# Substitutions in a minibinder against endoribonuclease YbeY

Target, bacterial endoribonuclease YbeY: MAISIQNRKNKPRIATAKAKKIAQTICAALDSTDSDLSVVLADDATIHTLNLKWRGKDKETDVLSFSQREGDAFPAPSQAPMLGDVVISMDTAQRQAQKIGHSLEDEVARLLVHGVLHLLGHDHVQGGAQSRKMKAEEARILEILKRSAV

Starting binder: MRLFRVRGIVKDKNGKVIERFVLLLIFDTDDDISEEEIKREAAKNMGVKDVERLHIITIEERNKLQ

Structure prediction before any mutation:
Amino acid sequence: MAISIQNRKNKPRIATAKAKKIAQTICAALDSTDSDLSVVLADDATIHTLNLKWRGKDKETDVLSFSQREGDAFPAPSQAPMLGDVVISMDTAQRQAQKIGHSLEDEVARLLVHGVLHLLGHDHVQGGAQSRKMKAEEARILEILKRSAV
Amino acid sequence: MRLFRVRGIVKDKNGKVIERFVLLLIFDTDDDISEEEIKREAAKNMGVKDVERLHIITIEERNKLQ
């Protein structure tokens, strides 16, 4: 499994090694240790442009996921499996962390859990049983992260 | 803005593979982007000073909605 962190923000910032450990813990908790994950810690401007140009949504967002199946040019199955990419706005994460009253690291972890669950096919937007399952998994994984002191 | 998913490896000075990577590379331009530019950006993100240690296996551009 390869987990790559692109830490594009100097302010606000978390340590690249910390972000990688958080992602590793999330993937282990989801039994997804055989697949690759890409994480981008970006700014509001970058994630807004991605949301607009690749999702058609002209609005800010805190986290954005690109699954393996988005795009027609993916390699044959002989490559290592890919979960996809998770993009987080560090600017929005900092504002949300301040509003909630927890650390930037806690907020990045929260957003990363959400993004990875979305890559695994969880979708709270459609509502019903799938939304309840996703929320339960988010709570379970966040508790694991708290207990492992990441 | 151009968006590429890039997979590759990093080798040490003896040619041994020391790391496998997957990156979503974001270029703030609509101009053509060469493989050499993609390789340099990947090396930067991996903290690799010597670009010859980084080897790209796949490059996949994500098409925009149009």
């Amino acid at each position: 499994m390869a987990i790559s962190i692109q830490n594009r923000k100097n302010k606000p910032r978390i340590a690249t090694a910390k972000a990688k450990k958080i992602a590793q813990t999330i993937c282990a908790a989801l039994d997804s240790t055989d697949s690759d994950l890409s994480v981008v810690l970006a700014d509001d401007a970058t994630i807004h442009t991605l949301n607009l140009k690749w999702r058609g949504k002209d609005k800010e967002t805190d986290v954005l996921s690109f699954s393996q199946r988005e795009g027609d040019a993916f390699p044959a199955p002989s490559q290592a499996p890919m979960l996809g990419d998770v993009v987080i706005s560090m600017d929005t994460a900092q504002r949300q962390a301040q509003k909630i009253g927890h650390s930037l690291e806690d907020e990045v972890a929260r957003l990363l859990v959400h993004g990875v669950l979305h890559l695994l096919g969880h979708d709270h937007v459609q509502g019903g049983a799938q939304s309840r399952k996703m929320k339960a998994e988010e709570a379970r994984i966040l508790e694991i992260l708290k207990r492992s002191a990441v | 803005m151009r968006l590429f998913r890039v997979r590759g490896i990093v080798k040490d000075k003896n040619g041994k593979v020391i790391e496998r990577f997957v990156l979503l590379l974001i270029f703030d331009t609509d101009d053509d982007i060469s493989e050499e530019e993609i390789k340099r950006e990947a090396a930067k993100n991996m903290g690799v000073k010597d670009v010859e240690r980084l080897h790209i296996i796949t490059i996949e551009e994500r098409n925009k909605l149009q």

All structures and binding outcomes here are computer predictions, not measurements.

## Variant 1

Q: Strand residue Arg20 of the binder lies against target Ala2 and forms a salt bridge with Asp36. Is p.Arg20Tyr predicted to be affinity-enhancing, affinity-reducing or affinity-neutral?

A: Affinity-reducing, as modelled. Tyrosine only grazes Ala2, and losing the charge pairing with Asp36 is the likely cost. The starting design remains the current lead.

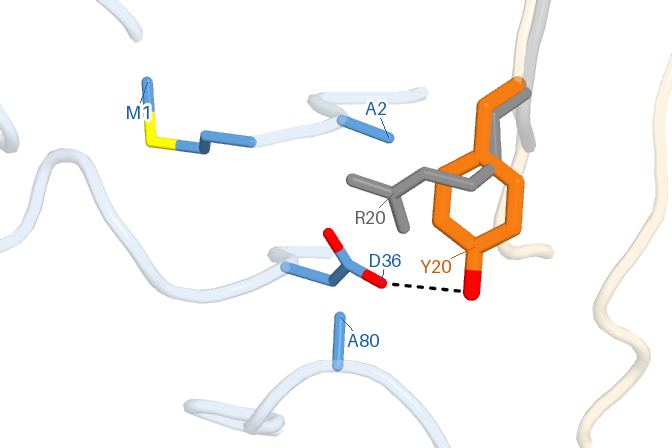
Position 20 in p.Arg20Tyr, old side chain gray and new orange, with target Met1, Ala2, Asp36 and Ala80 in blue. Only one of the repeated predictions is pictured each time, with dashes for its possible hydrogen bonds; the description keeps to bonds found in a majority of the models.

## Variant 2

Q: Binder strand residue Arg5 pairs with target Asp85, touches Met82 and hydrogen-bonds to the Phe66 and Ser67 backbone. Binder loop residue Arg62 pairs with Glu70 and contacts Trp54, Phe66 and Ser67. Would p.Arg5Tyr/p.Arg62Met strengthen the predicted grip?

A: No, the modelled grip weakens sharply. The binder shifts, Tyr5 hydrogen-bonds to target Gln68, and Met62 merely brushes Lys53. Removing two salt bridges probably hurts, though neither substitution is isolated.

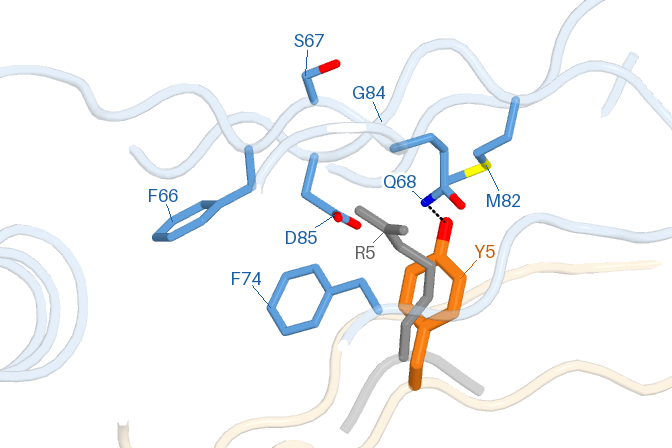
p.Arg5Tyr near target Phe66, Ser67, Gln68, Met82 and Asp85.

## Variant 3

Q: Leu65, in the binder's tail, rests on target Trp54 and Arg55 and makes a backbone hydrogen bond with Lys53. Where does p.Leu65Phe stand relative to the current lead?

A: About level in predicted binding, so it is not kept. Phenylalanine preserves those contacts and reaches target Gly56, but two contacts elsewhere lapse. Extra bulk here seems to buy little.

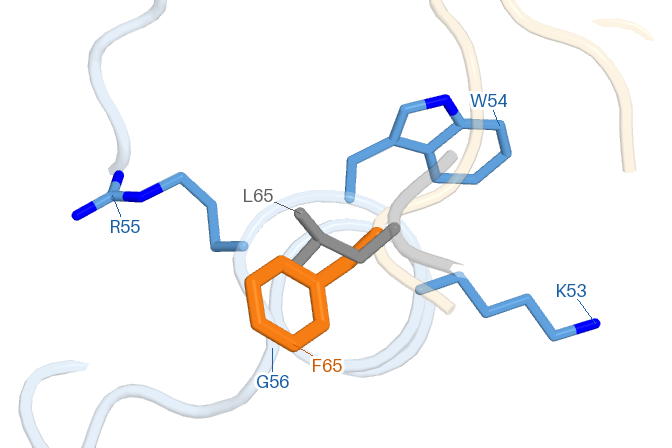
p.Leu65Phe beside target Lys53, Trp54, Arg55 and Gly56.

## Variant 4

Q: Binder strand residue Arg7 pairs with target Asp36, hydrogen-bonds to the Ala80 backbone and touches Met82. Would swapping the current lead for p.Arg7Trp improve binding?

A: Yes, a predicted improvement, and it becomes the current lead. Trp7 lies against target Gln79 and Met82. Elsewhere, binder Asp30 pairs with Lys53, Ile57 meets Gly71 and Asp72, and the tail rearranges. The gain may come from these wider changes as much as from the ring.

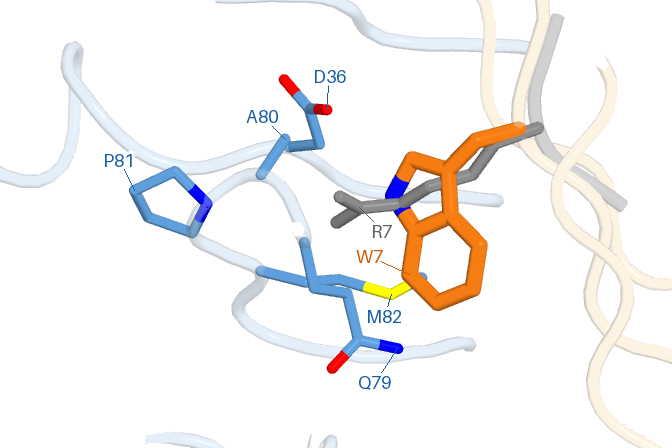
p.Arg7Trp with target Asp36, Gln79, Ala80 and Met82.

## Variant 5

Q: Binder strand residue Leu24 makes backbone hydrogen bonds to target Gln6 and Ser38 and nestles against Val40, Phe66 and Asp85. Is p.Leu24His a gain or a loss?

A: Seemingly a large loss in predicted binding, with no reliable placement of the binder. A polar ring probably suits this largely hydrophobic site poorly.

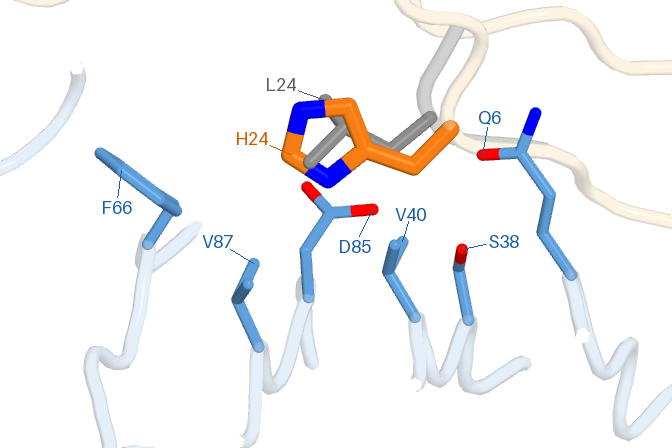
p.Leu24His among target Gln6, Ser38, Val40, Phe66 and Asp85.

## Variant 6

Q: On the binder's strands, Leu3 touches target Leu50, Trp54 and Phe66, Arg5 pairs with Asp85, Leu23 touches Gln6, and Ile26 touches Thr46. How would you categorise p.Leu3Phe/p.Arg5Glu/p.Leu23His/p.Ile26Phe?

A: Strongly affinity-reducing in the prediction, which yields no trustworthy bound arrangement. Glu5 would face the like charge of target Asp85, a plausible cause, but any of the four could contribute.

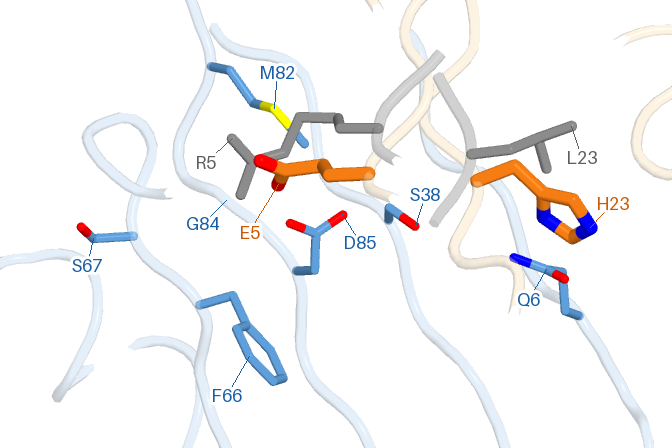
p.Arg5Glu and p.Leu23His laid onto the earlier design's pose, near target Gln6, Ser38, Phe66 and Asp85.

## Variant 7

Q: Binder Leu23 and helix residue Asn45 both touch target Gln6. On the binder's third strand, Thr58 grazes Gly71 and Glu61 rests on Lys53 and Trp54. Would p.Leu23Lys/p.Asn45His/p.Thr58Ile/p.Glu61Gln tighten the grip?

A: No, the predicted grip is much weaker. Lys23 moves to target Ser4, His45 stays on Gln6, Ile58 finds no stable partner, and Gln61 hydrogen-bonds to Trp54. Binder Met1 and Leu24 lose Trp54 and Phe66 respectively, suggesting a loosened hydrophobic interface.

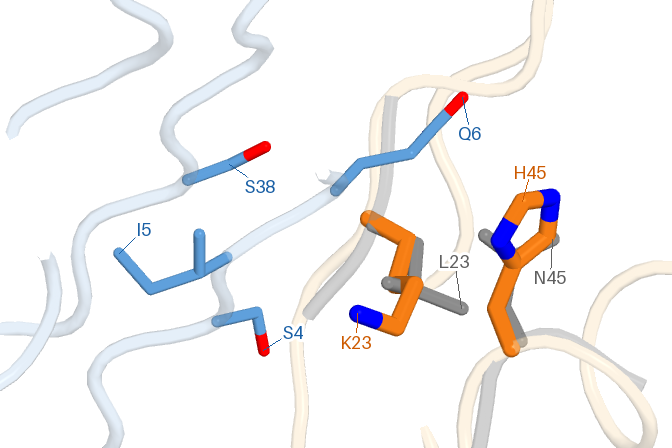
p.Leu23Lys and p.Asn45His near target Ser4, Gln6 and Ser38.

## Variant 8

Q: Met1, at the binder's N-terminus, lies on target helix residues Thr49, Leu50 and Trp54. Where does p.Met1Gln rank against the current lead?

A: Behind it in predicted binding. Glutamine hydrogen-bonds to Trp54 but gives up the packing, and the binder shifts. This surface appears to prefer a nonpolar side chain.

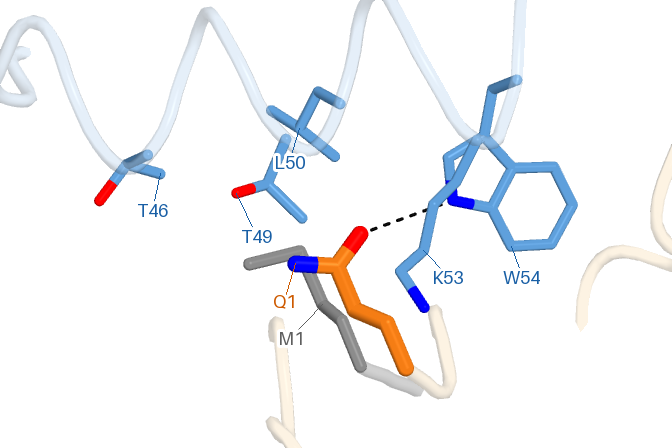
p.Met1Gln beside target Thr49, Leu50, Lys53 and Trp54.

## Variant 9

Q: On the binder's strands, Leu3 touches target Leu50, Trp54 and Phe66, while Val22 hydrogen-bonds to Ser4 and touches Asp36 and Met82. Binder Ile59 and Glu60 both make backbone hydrogen bonds to Trp54. Would p.Leu3Met/p.Val22Gln/p.Ile59Ser/p.Glu60Phe improve on the current lead?

A: No, a predicted setback. Met3 and Gln22 keep the same partners, Ser59 moves to target Asp72 and Phe74, and Phe60 meets Trp54, Phe66, Glu70 and Gly71. Binder Met1 loses Trp54 and Trp7 loses Met82, but the contacts identify no single cause.

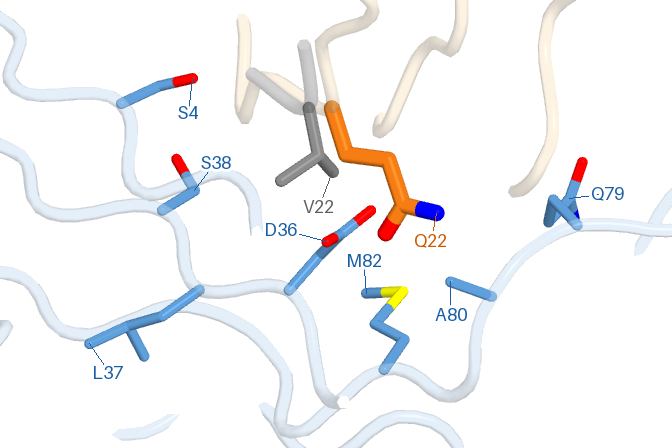
p.Val22Gln near target Ser4, Asp36, Ser38 and Met82.

## Variant 10

Q: Binder Leu23 touches target Gln6, and loop residue Asp30 pairs with Lys53. Binder Glu61 and Arg62 now lie along Lys53 to Arg55. Is p.Leu23Ala/p.Asp30Ser/p.Glu61Ser/p.Arg62Val a gain or a loss?

A: A heavy loss, by the prediction. Neither serine holds a contact, Ala23 only skims target Ser38, Val62 touches Trp54, and the binder shifts. Shrinking four side chains probably removes too much contact surface.

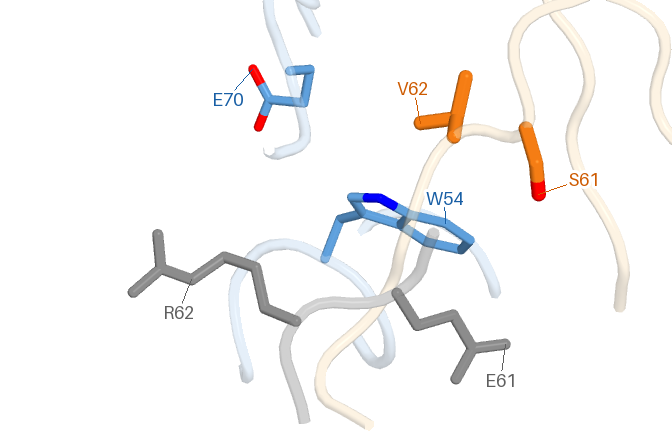
p.Arg62Val and p.Glu61Ser by target Trp54 and Glu70, with the old binder laid onto the new pose.

## Variant 11

Q: Binder Glu60 makes a backbone hydrogen bond to target Trp54. Binder Arg62 bonds to the Lys53 backbone and rests on Trp54 and Arg55. Which category fits p.Glu60Gln/p.Arg62Leu?

A: Predicted to be affinity-enhancing, making it the current lead. Gln60 touches target Gly71 and Asp72, while Leu62 meets Phe66 and Glu70 and hydrogen-bonds through its backbone to Trp54. Leucine may suit the aromatic patch, and neutral glutamine the acidic loop, but their effects cannot be separated.

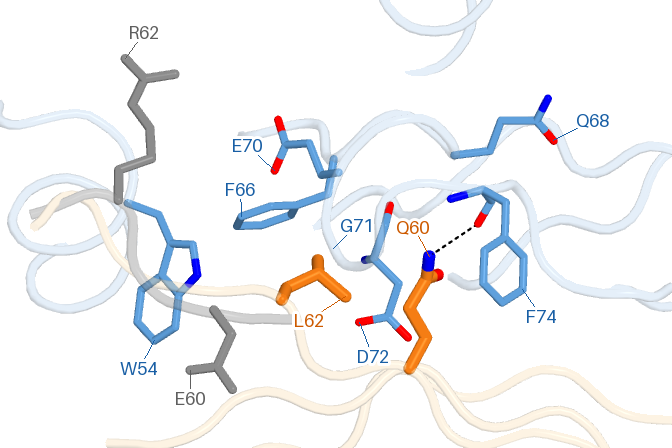
p.Arg62Leu and p.Glu60Gln near target Trp54, Phe66, Glu70, Gly71 and Asp72, with the old binder laid onto the new pose.

## Variant 12

Q: Binder Val22 makes a backbone hydrogen bond to target Ser4 and touches Asp36 and Met82. Would p.Val22Pro strengthen the grip?

A: No, predicted binding stays roughly where it was, and the current lead stands. Proline keeps the hydrogen bond, presumably through its carbonyl, and adds packing with target Ala2, Ser4 and Leu37. The ring fits, with no evident benefit.

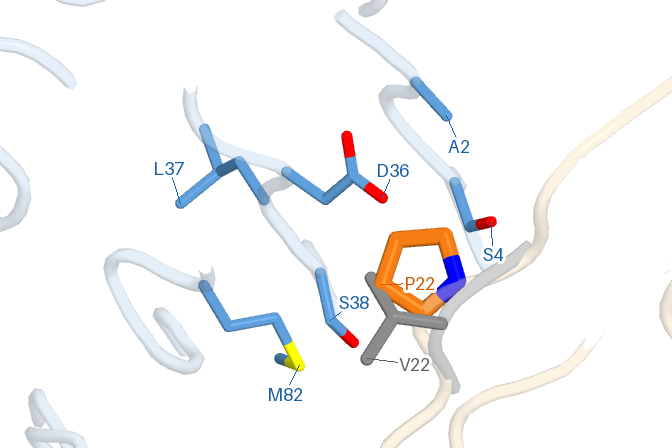
p.Val22Pro among target Ala2, Ser4, Asp36, Leu37 and Met82.

## Variant 13

Q: Lys64, in the binder's tail, rests on target Lys53 and Trp54, close to the former's positive charge. Where does p.Lys64Arg stand?

A: Level with the current lead in the prediction, and it is not adopted. Arginine keeps the same charge and partners, which probably explains the tie.

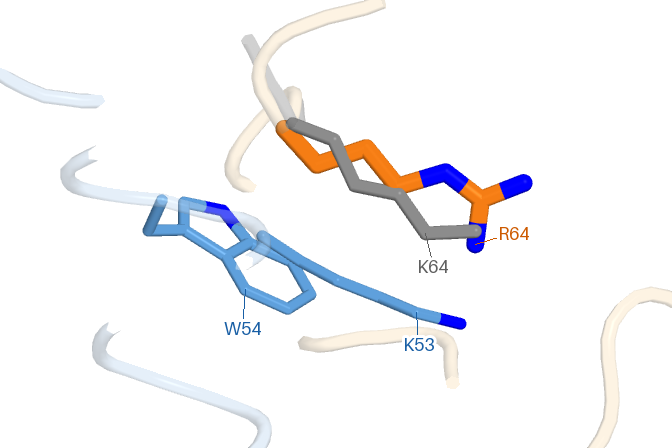
p.Lys64Arg beside target Lys53 and Trp54.

## Variant 14

Q: Binder Trp7 touches target Met82, and Val22 contacts Ser4, Asp36 and Met82. Binder helix residue Glu35 has no lasting target contact, while tail residue Asn63 makes a backbone hydrogen bond to Trp54. Would p.Trp7Arg/p.Val22Pro/p.Glu35Arg/p.Asn63Pro improve on the current lead?

A: Yes, predicted binding improves, and this becomes the current lead. Arg7 recovers its bonds to target Asp36 and Ala80, Pro22 packs broadly, Pro63 retains the Trp54 bond, and Arg35 stays off the target. The restored salt bridge or a stiffer tail may help. However, Trp7 previously beat arginine and Pro22 alone was neutral, so the credit belongs to the combination.

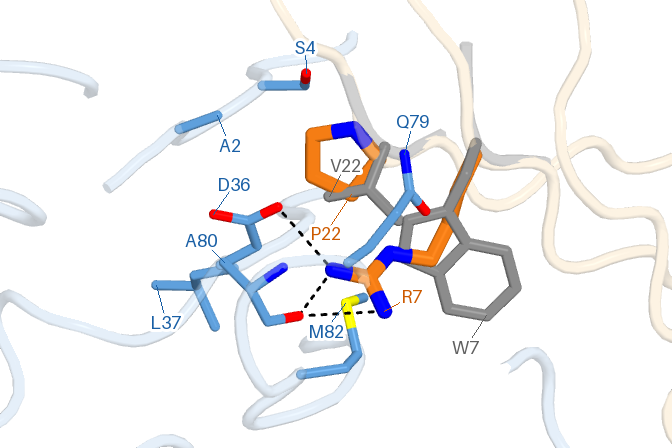
p.Val22Pro and p.Trp7Arg near target Ala2, Ser4, Asp36, Ala80 and Met82.

## Variant 15

Q: Binder Glu61 grazes target Gly71 and Asp72, and Leu65 lies along Lys53 to Arg55. Is p.Glu61Arg/p.Leu65Arg a gain or a loss?

A: Seemingly a wash in predicted binding, so the current lead stays. Arg65 keeps leucine's contacts, and Arg61 gains a salt bridge and backbone hydrogen bond with target Asp72. The contacts do not explain why this brings no gain.

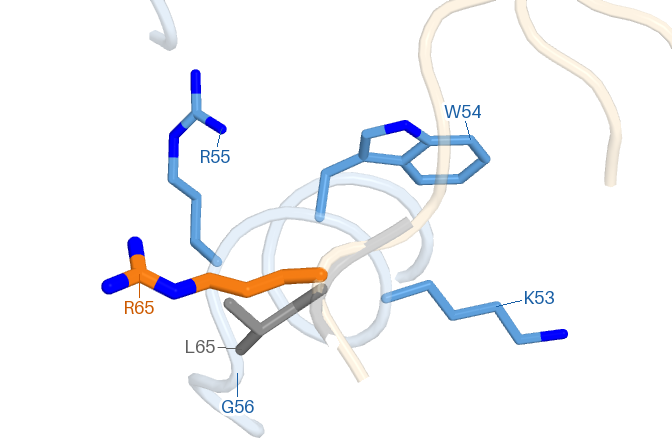
p.Leu65Arg beside target Lys53, Trp54, Arg55 and Gly56.

## Variant 16

Q: Binder loop residue Asp28 has no stable target partner, Thr58 touches target Ala76, and Lys64 and Leu65 cover Lys53 to Arg55. How would you categorise p.Asp28Glu/p.Thr58Ser/p.Lys64Pro/p.Leu65Pro?

A: Affinity-neutral as computed, and not carried forward. Glu28 brushes target Arg8 and Thr46, Ser58 hydrogen-bonds to Gln79, and both prolines touch only Trp54. The tail's contacts with Lys53 and Arg55 appear dispensable here.

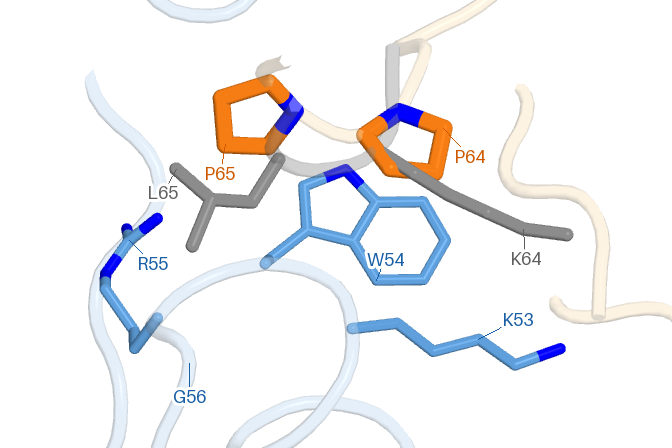
p.Leu65Pro and p.Lys64Pro near target Lys53, Trp54 and Arg55.

## Variant 17

Q: Binder Gln60 now skims target Asp72 and Phe74, and Lys64 rests on Lys53 and Trp54. Would p.Gln60Glu/p.Lys64Glu strengthen the grip?

A: No, modelled binding hardly moves, leaving the current lead in place. Glu60 touches target Ala73, and Glu64 keeps both partners without forming a salt bridge. Charge seems to matter little at either position in this design.

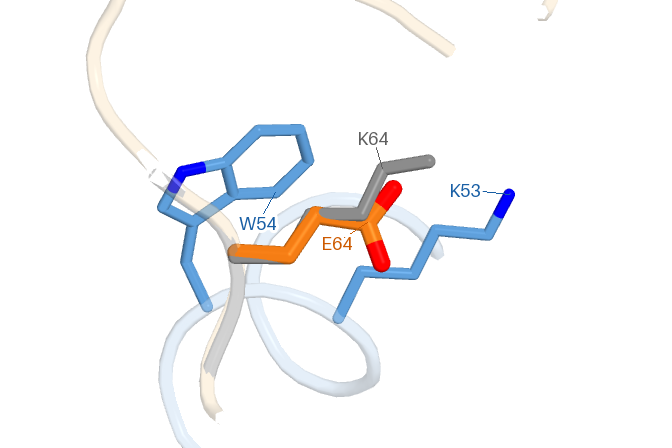
p.Lys64Glu beside target Lys53 and Trp54.

## Variant 18

Q: Binder Leu3 touches target Leu50, Trp54 and Phe66, and Leu24 sits against Val40, Phe66 and Asp85. Binder Lys64 and Leu65 both rest on Trp54. Where does p.Leu3Val/p.Leu24Met/p.Lys64Met/p.Leu65Asp stand?

A: Behind the current lead in predicted binding. Met24 additionally reaches target Leu50 and Val87, and Met64 keeps its partners, but Val3 only brushes Leu50 and Asp65 retains just its backbone bond to Lys53. Thinner coverage of Trp54 and Phe66 is a plausible cause.

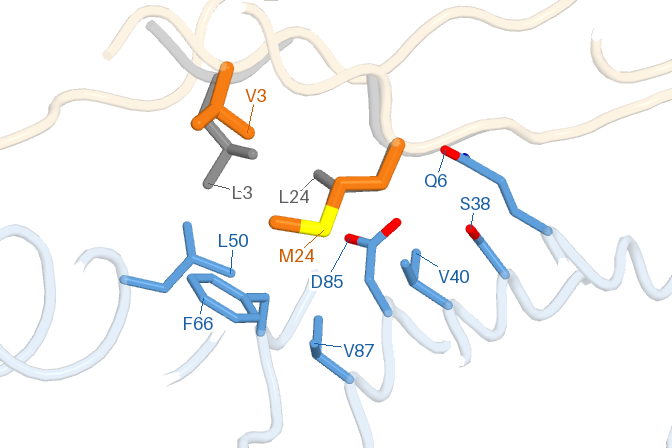
p.Leu24Met and p.Leu3Val near target Val40, Leu50, Phe66, Asp85 and Val87.

## The resulting design

The best design overall is variant 14, predicted to bind far better than the start, with a confidently modelled interface. Its net changes are p.Val22Pro/p.Glu35Arg/p.Glu60Gln/p.Arg62Leu/p.Asn63Pro.

Final binder: MRLFRVRGIVKDKNGKVIERFPLLLIFDTDDDISREEIKREAAKNMGVKDVERLHIITIQELPKLQ

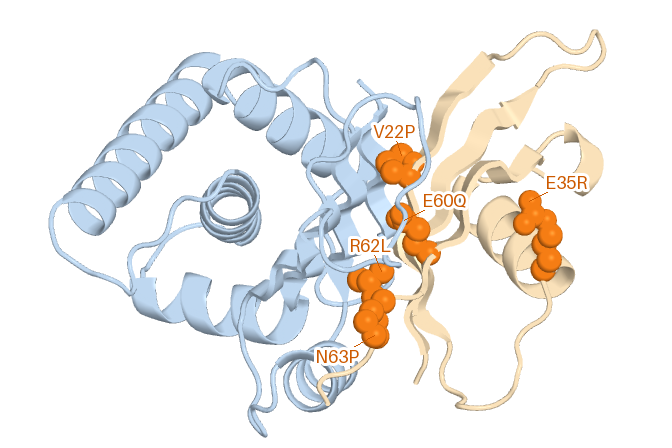
The final complex, with the target pale blue, the binder pale orange and side chains that differ from the start as orange spheres.

## What YbeY wants from a binder

The predictions favor a binder strand whose backbone bonds to target Ser4, Gln6 and Ser38, with valine or proline at binder position 22. They also favor nonpolar side chains at binder Met1, Leu3, Leu24 and Leu62, covering target Val40, Leu50, Trp54 and Phe66.

Around that core, the favored design has binder Arg5 facing target Asp85, and Arg7 and Arg20 facing Asp36, although tryptophan can also serve at position 7. Binder positions 64 and 65 tolerate varied side chains while they stay on target Trp54.

The predictions argue against polar replacements at binder positions 1 and 24 and against losing Arg20's charge. Replacing Leu3, Arg5 or Leu23 also looks risky, though that evidence comes only from combined substitutions.